The starting design is a nanobody that lays its three CDR loops across a largely helical, hydrophobic patch of its target, the anti-sigma F factor antagonist from Bacillota. All structures and binding outcomes here are computed, not measured.

Starting design: EVQLVESGGRLVRTGGSLRLSCAASGFTSNIIVMGWFRQAPGKEREVVAAIIAGVDYTWHADSVKGRFTISRDNAKNTVYLQMNSLKPEDTAVYYCAAAAWGSDGRSIIIYWGQGTQVTVSS

Target: MILKTERQGANLIVFIDGELDLETAPLFKETIEKKLNQYESVRHLILDLEKVSFIDSSGLGAILGRYKRLSGQGGKISAIKVSQPVKRIFELSGLLKVVKIYENRQQALDNK

Computed backbone of the complex, before any changes:
């Protein structure tokens, strides 16, 4: 799994290339935690899932952990470029209540 | 394959309580999410509650928040729905469901139980 990050003001965009699962969830958590500690002004985490075709329960848990941290600081999580299988998992698990899905980064950036 | 077997549905009075169980068997390692759905006569099937496998996260529909609680026994691959303060509008067939990745890794397969009838009388 390869992670890239980009900050735009209060937004932190995370590009995920690979699978988000039991083996990769620790790196995902660590990378985002480091960036949130470094950029205390971030209030919106945007996950670019274009290159993610697989996510298991550990991956969902890692996303929820990031939501719990951000919501405690008044922040939010969005996802963009979500595949239909991953979107269906979000729908069935109720994650759409906490993670908003947008078509692209501009739509996510335009929402507070 | 995954097989889901529900139990616990019956007739109860308004204000009563009931606990539903759903045991999962077969190739359960690919299950990502388990949950409860319900379908009342003449209505669409709706999600009631969900739990993500192996993590401490649950979700409940607004119509049942504070009254229903989903939980899981990880050792038994069993999920429960504790239903308190039951109302006549909770009358429905309740279905256990599990979402898992298909063997091709590109699709989601939804496994359904047979359903269990819950009837709440006035």
């Amino acid at each position: 799994m390869i992670l890239k990050t980009e900050r735009q003001g209060a937004n932190l965009i995370v590009f995920i290339d690979g699978e988000l699962d039991l083996e990769t969830a620790p790196l995902f958590k660590e990378t985002i935690e480091k960036k949130l500690n470094q950029y205390e002004s971030v209030r919106h985490l945007i996950l670019d899932l274009e290159k993610v075709s697989f996510i298991d329960s550990s991956g969902l848990g890692a996303i929820l952990g990031r939501y719990k941290r951000l919501s405690g600081q008044g922040g939010k999580i969005s996802a963009i470029k979500v595949s239909q299988p991953v979107k269906r998992i979000f729908e069935l698990s109720g994650l759409l209540k906490v993670v908003k899905i947008y078509e692209n980064r501009q739509q996510a950036l335009d929402n507070k | 394959e995954v097989q889901l077997v529900e139990s616990g549905g019956r007739l109860v009075r308004t204000g009563g309580s009931l606990r539903l169980s759903c045991a999962a068997s077969g190739f359960t390692s690919n299950i990502i999410v388990m949950g409860w759905f319900r379908q009342a006569p003449g209505k669409e099937r709706e999600v009631v509650a969900a739990i993500i496998a192996g993590v401490d996260y649950t979700w409940h529909a607004d119509s049942v928040k504070g009254r229903f609680t989903i939980s899981r026994d990880n050792a038994k691959n069993t999920v429960y729905l504790q239903m308190n303060s039951l109302k006549p509008e909770d009358t429905a067939v309740y279905y256990c469901a599990a979402a898992a990745w298909g063997s091709d890794g590109r699709s989601i397969i939804i496994y359904w139980g047979q359903g269990t009838q819950v009837t709440v009388s006035s």

Residues are numbered sequentially along each chain, not by an antibody scheme. In CDR1, Ile32 and Val33 meet target Leu60, Ile89 and Leu92. CDR2 stretches from target Ser57 to Lys97, while Trp101 of CDR3 rests against target Phe54, Pro85 and Ile89. Each design below edits the parent, meaning the best design so far.

## Design 1

Binder Ile32 sits against target Asp56, Leu60 and Ile89. What does the larger ring of I32W do here?

Result: The design ranks worse than the parent. It has no reliable pose, so crowding is only a guess at the cause.

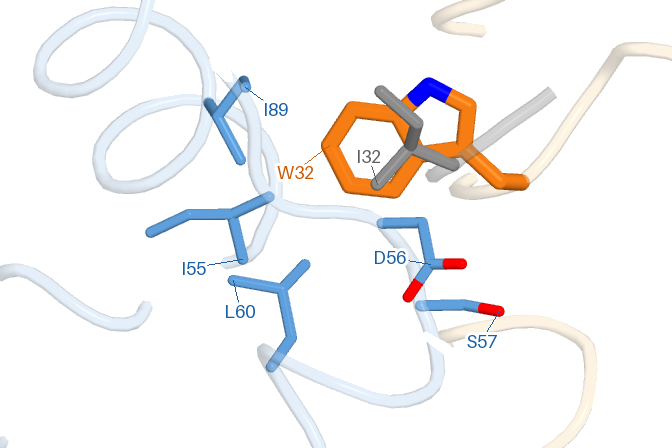
I32W near target Asp56, Leu60 and Ile89, with the old side chain gray, the new one orange and target residues blue. Each close-up shows one of several predicted models, with close polar atoms joined by dashes; the discussion ignores those that don't recur across predictions.

## Design 2

How does I32H, a smaller and more polar ring, fare among the same target residues?

Result: It also underperforms in silico, and Ile32 stays. No clear pose emerges; the site may prefer a compact aliphatic side chain.

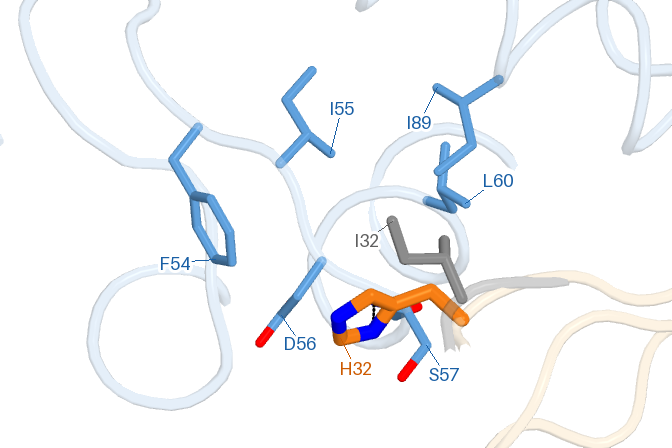
I32H beside target Asp56, Leu60 and Ile89.

## Design 3

Gly105 in CDR3 only grazes target Ser53. What happens when G105R gives it a long, positively charged side chain?

Result: Predicted affinity rises, and this becomes the parent. Arg105 forms a salt bridge with target Glu19 and lies against target Phe54, probably gaining from both its charged tip and its hydrocarbon stem.

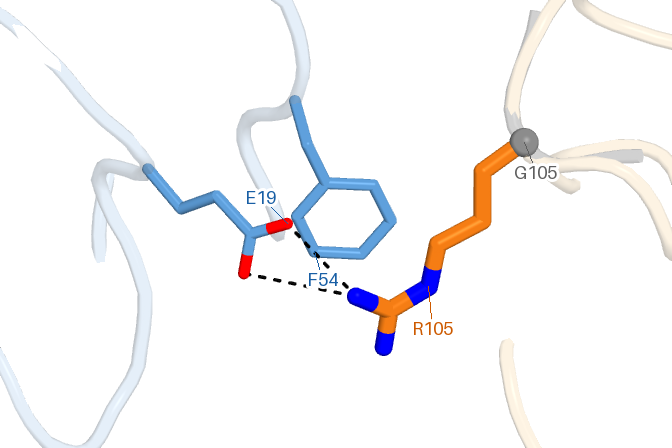
G105R with target Glu19 and Phe54.

## Design 4

In CDR3, Ser107 brushes target Pro85 and Ile110 rests on target Leu92. What comes of shrinking both with S107G and I110T?

Result: The pair is predicted to be harmful and is dropped. Gly107 makes no lasting contact, and Thr110 only skims target Arg88 and Leu92. Lost hydrophobic packing or a floppier loop could be responsible.

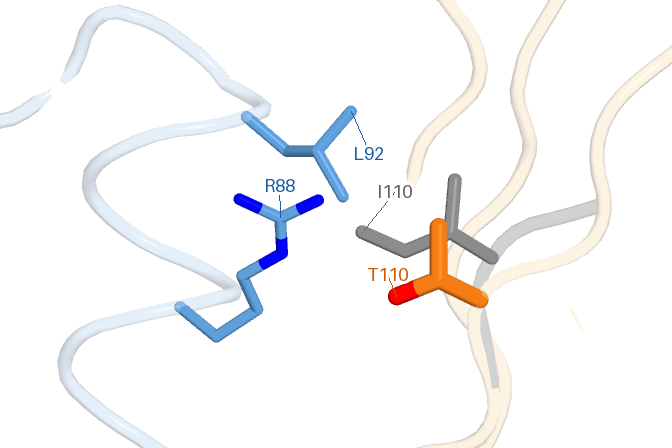
I110T with target Arg88 and Leu92.

## Design 5

The parent's Ile32 touches target Ser57 and Ile89, and its Arg105 pairs with target Glu19. How does I32L do alongside the reversion R105G?

Result: It ranks far worse and has no dependable pose. Losing the salt bridge probably matters, but the leucine's share cannot be separated.

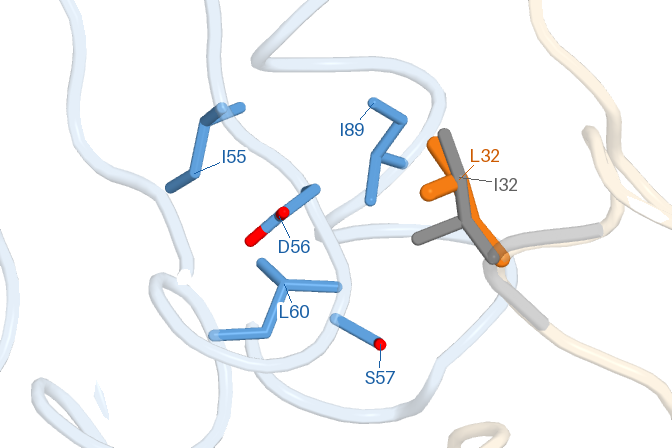
I32L among target Ser57, Leu60 and Ile89.

## Design 6

I32Y puts a ring beside target Ile89, R105L removes the charge facing target Glu19, and I110Q replaces a hydrophobic neighbor of target Leu92 with an amide. What is the net effect?

Result: Predicted affinity falls sharply, and the parent stands. The binder cannot be placed with confidence, so no contacts explain the loss.

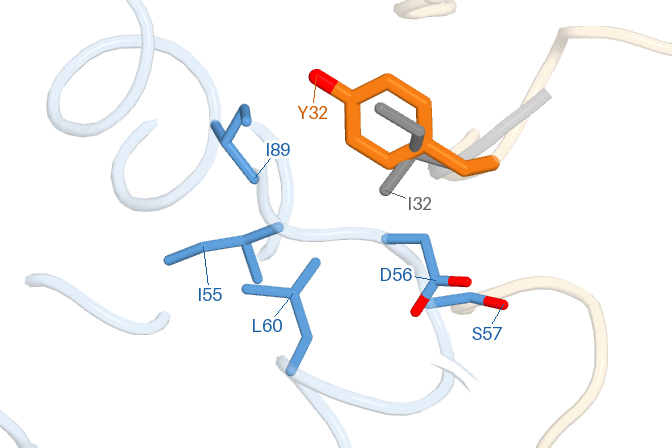
I32Y among target Ser57, Leu60 and Ile89.

## Design 7

Ala53 in CDR2 makes a backbone hydrogen bond to target Ser57, and binder Ile110 leans on target Leu92. What follows from A53V with I110M?

Result: The design outperforms the parent in silico by a wide margin and replaces it. Val53 keeps the bond, while Met110 only brushes target Leu92. Binder Tyr57 and Trp59 gain hydrogen bonds to the backbone of target Gly94 and Leu92, respectively, though some packing is lost elsewhere. CDR2 may be better seated, but neither edit can be credited alone.

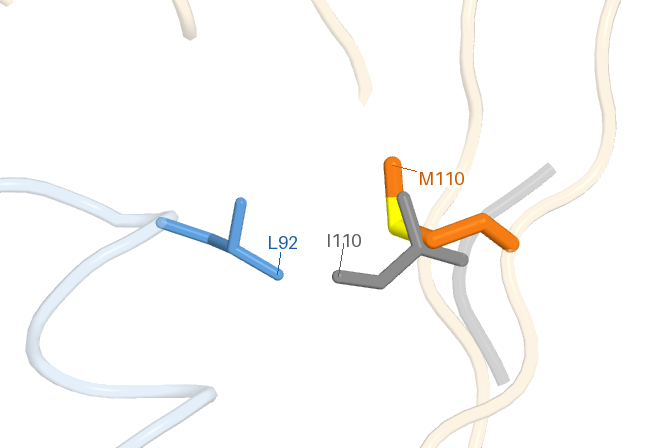
I110M next to target Leu92.

## Design 8

Ala99 in CDR3 hardly reaches target Ile89 and Leu92. What does extending it with A99L do?

Result: The edit is predicted to be helpful and is carried forward. Leu99 settles against target Arg88, Ile89 and Leu92, and binder Val33 and Phe37 regain contact with that same Leu92. The longer side chain likely fills a hydrophobic gap.

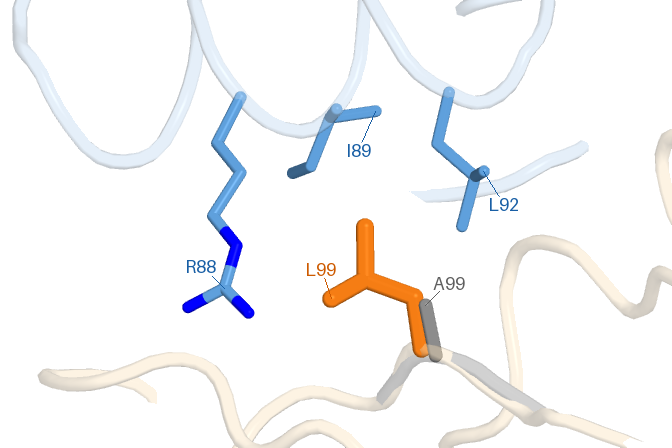
A99L with target Arg88, Ile89 and Leu92.

## Design 9

Ile108 in CDR3 lies on target Pro85 and Ile89. How does the rigid ring of I108P compare?

Result: The edit is predicted to be harmless, ranking about level, and the parent keeps Ile108. Proline retains both contacts and adds a backbone hydrogen bond to target Arg88. Packing lost by binder Ile32 and Leu99 may cancel that gain.

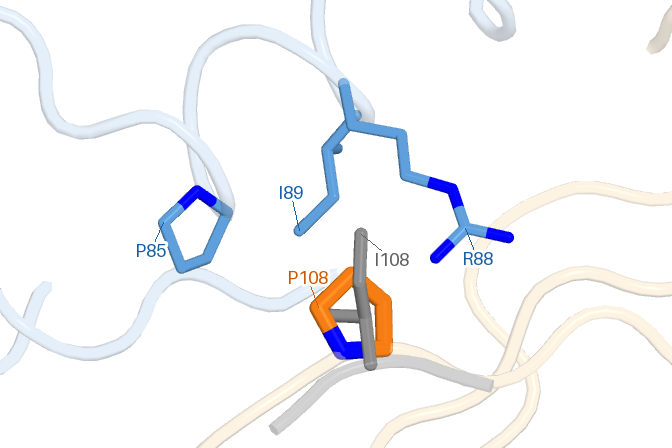
I108P with target Pro85, Arg88 and Ile89.

## Design 10

In CDR2, Ala50 grazes target Leu92, Val55 covers target Gly61, and Tyr57 touches target Leu64 and bonds to target Gly94. What do A50F, V55W and Y57Q do together?

Result: They rank far worse and are discarded. No convincing pose is found. The two bulky rings may not fit, and glutamine gives up an aromatic surface.

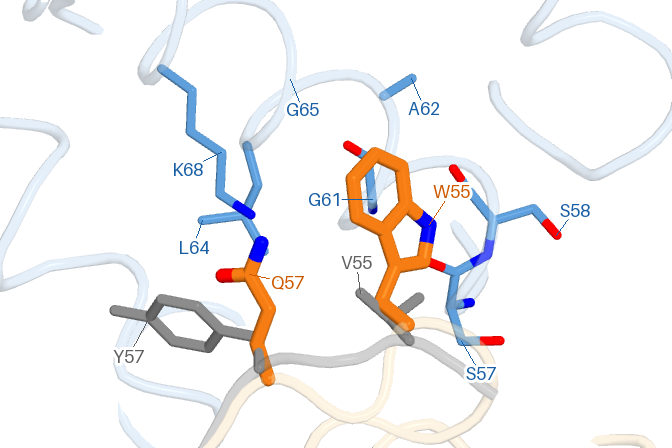
Y57Q and V55W, overlaid on the parent's pose, near target Gly61, Leu64 and Lys68.

## Design 11

Val33 in CDR1 contacts target Leu92 and Ser93. What difference does the extra carbon of V33L make?

Result: Predicted affinity falls, so valine stays. Leu33 keeps the same partners, but binder Ile32 loses target Ser57 and Leu60, and binder Leu99 loses target Arg88. The added length may nudge these residues off the surface.

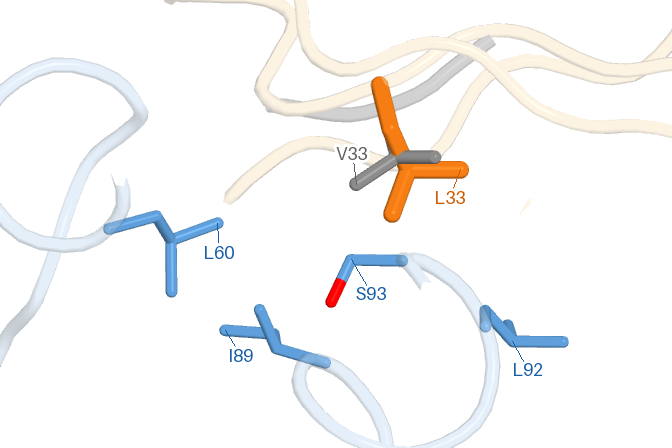
V33L with target Leu92 and Ser93.

## Design 12

Ile52 in CDR2 nestles among target Ser57, Leu60 and Ser93, and binder Val55 sits on target Gly61. What if I52L and V55I are joined by R105G, which removes the partner of target Glu19?

Result: The design underperforms badly in silico, without a trustworthy pose. The missing arginine is a likely contributor, though the CDR2 edits may also cost something.

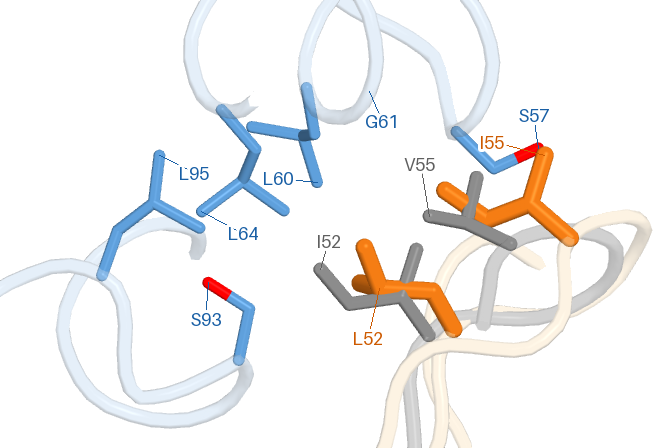
I52L and V55I near target Ser57, Leu60, Gly61 and Ser93.

## Design 13

Binder Ile32 now touches target Ser57, Leu60 and Ile89, while Thr58 in CDR2 has no regular partner. How do I32L and R105G fare on this parent, with T58K added?

Result: The combination ranks far worse and is set aside. Leu32 trades target Leu60 for Asp56, Lys58 finds no partner, and Gly105 loses the salt bridge. Packing around target Leu92 also thins, so the damage is probably shared.

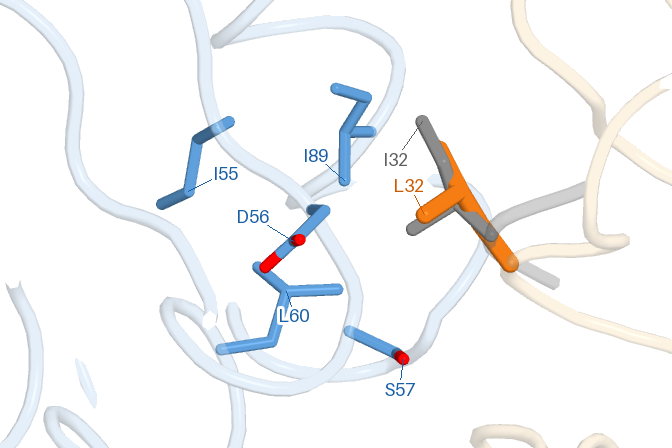
I32L near target Asp56, Ser57, Leu60 and Ile89.

## Design 14

I32V trims the side chain beside target Leu60, Y57F removes a hydroxyl from the residue bonded to target Gly94, and I108P again places proline over target Pro85 and Ile89. How do they combine?

Result: The design ranks better and becomes the parent. Val32 adds target Asp56 to its contacts, Phe57 keeps its packing without the hydrogen bond, and Pro108 both touches and bonds to target Arg88. Binder Arg105 also gains a salt bridge to target Asp21. Since I108P alone is neutral, the gain probably needs at least one of the other edits.

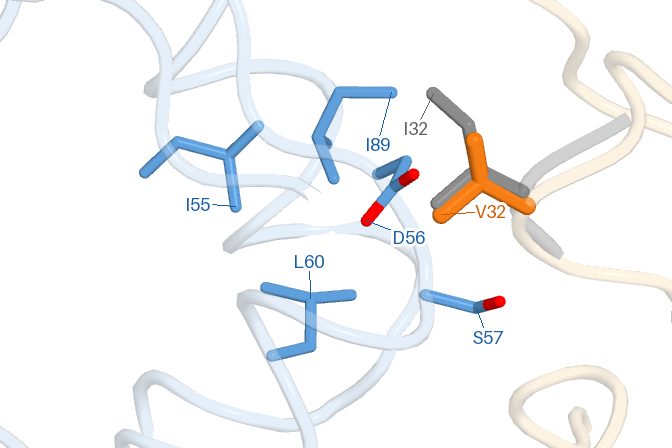
I32V near target Asp56, Ser57, Leu60 and Ile89.

## Design 15

Binder Phe57 rests on target Leu64 and Gly94. In CDR3, Arg105 bridges target Glu19 and Asp21, and Arg106 skims target Pro85. What happens with F57I, R105Y and R106S?

Result: Predicted affinity drops steeply, and none is kept. The pose is uncertain, but tyrosine cannot form salt bridges with the acidic pair, which may explain part of the drop.

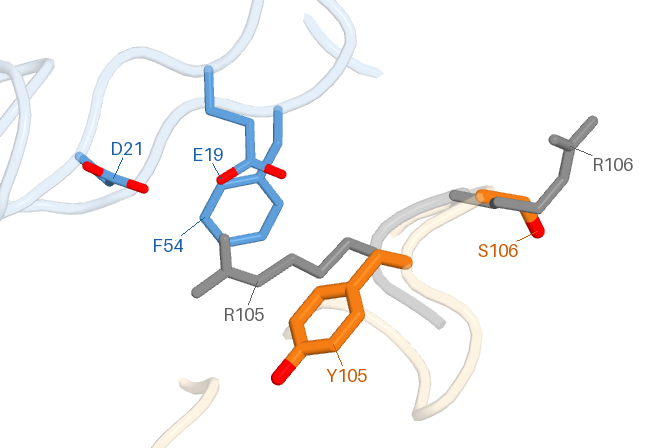
R105Y and R106S with target Glu19, Asp21 and Phe54.

## Design 16

Binder Leu99 packs against target Ile89 and Leu92. What does enlarging it again with L99W do?

Result: The edit is predicted to be very harmful, so leucine remains. Trp99 touches both residues, but binder Val33 and Phe37 lose target Leu92, and binder Trp101 loses target Ile89. The ring seems to prop the interface open.

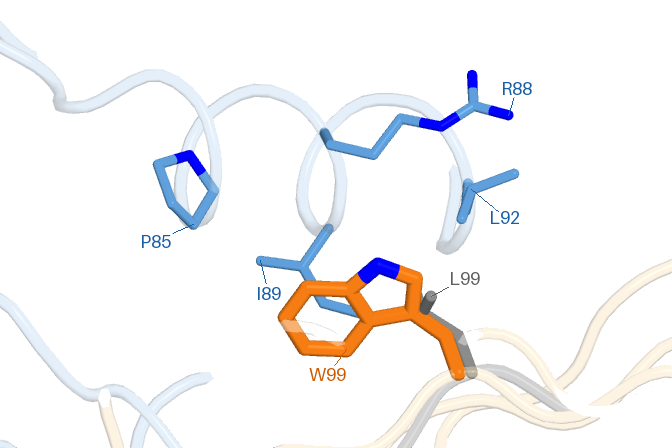
L99W with target Ile89 and Leu92.

## Design 17

In CDR3, Ser103 has no stable contact, Pro108 bonds to target Arg88, and Met110 lies on target Leu92. How do S103P, P108I and M110E fare?

Result: They rank far worse than the parent. Glu110 gains a salt bridge to target Arg88, but the backbone bond goes, and binder Val32 loses target Asp56 and Ile89. A charge may be a poor substitute for hydrophobic packing here, or Pro103 may distort the loop.

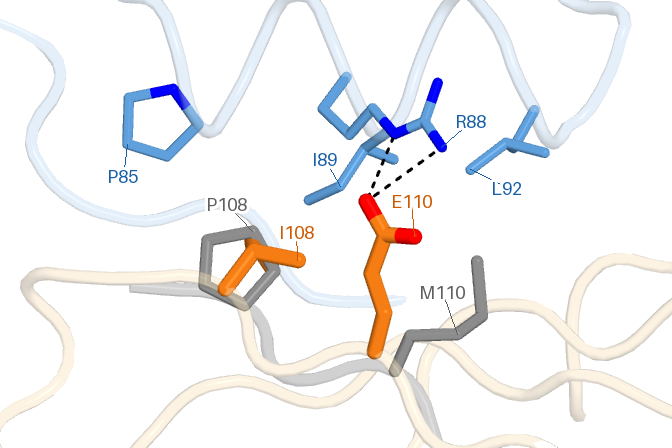
P108I and M110E with target Pro85, Arg88, Ile89 and Leu92.

## Design 18

Binder Trp59 bonds to the backbone of target Leu92 and touches target Gly94 and Lys97. What if W59P shrinks it while V32Y and M110W add rings beside target Ile89 and Leu92?

Result: The design underperforms heavily in silico and is not kept. Tyr32 bonds to the backbone of target Ile55, Trp110 reaches target Arg88, and binder Asp62 pairs with target Lys97. However, Pro59 retains only target Gly94, and binder Pro108 loses its hydrogen bond. The new contacts apparently do not repay the losses.

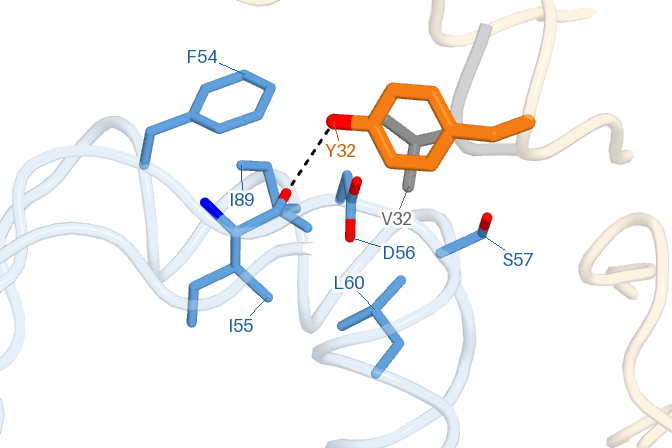
V32Y near target Ile55, Asp56, Ser57 and Leu60.

## Design 19

Binder Trp101 spans target Phe54, Pro85 and Ile89 and bonds to the backbone of target Ile55. What does W101E do, together with F57R beside target Leu64 and R105L beside target Glu19 and Asp21?

Result: The design ranks far worse, leaving the parent in place. There is no credible pose; charges on hydrophobic surfaces and the loss of salt bridges are plausible causes.

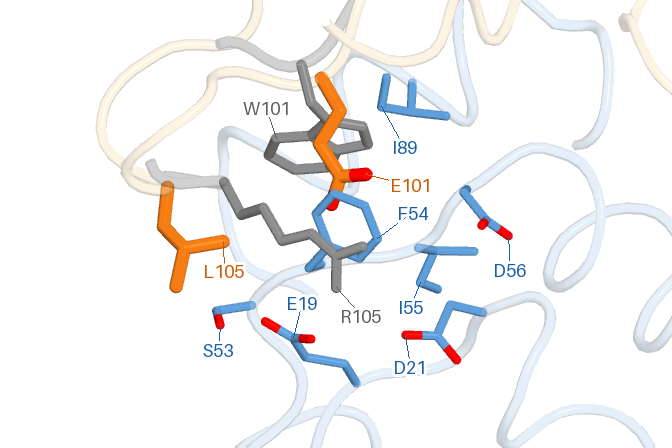
W101E and R105L, overlaid on the parent's pose, near target Glu19, Asp21, Phe54 and Ile89.

## What the predictions favor

Design 14 is the best overall and ranks far better than the start. It carries I32V, A53V, Y57F, A99L, G105R, I108P and I110M.

Final design: EVQLVESGGRLVRTGGSLRLSCAASGFTSNIVVMGWFRQAPGKEREVVAAIIVGVDFTWHADSVKGRFTISRDNAKNTVYLQMNSLKPEDTAVYYCAALAWGSDRRSPIMYWGQGTQVTVSS

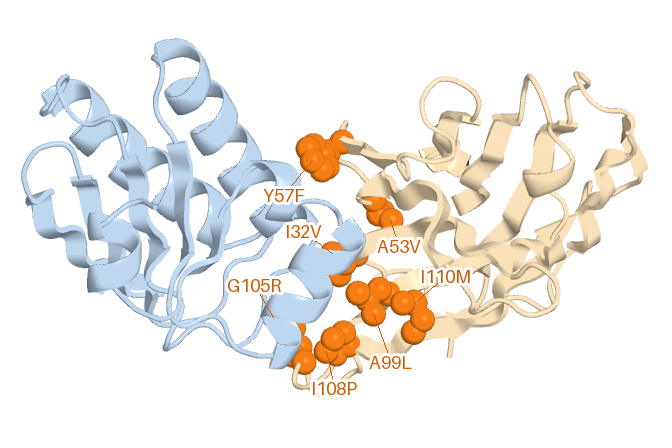
The final complex, with the target pale blue, the binder pale orange and the side chains that differ from the start as orange spheres.

The predictions favor a closely fitted hydrophobic surface over target Leu60, Ile89 and Leu92. On the binder, that means valine or isoleucine at 32, valine at 33, and leucine at 99, where alanine seems too small and tryptophan too large. At the edge, they favor arginine at 105, facing target Glu19 and Asp21. Every design that removes it ranks far worse, though always with other edits present.

The rest of the interface is less directly tested. It uses aromatic side chains at binder positions 37, 57, 59 and 101, medium-sized nonpolar ones at 52, 55 and 110, and backbone hydrogen bonds from Val53 and Pro108 to target Ser57 and Arg88.

The predictions argue against rings at binder position 32, extra bulk at 33 or 99 and, more tentatively, polar replacements for the hydrophobic contacts. They favor filling a gap when the neighboring side chains can stay seated on the target.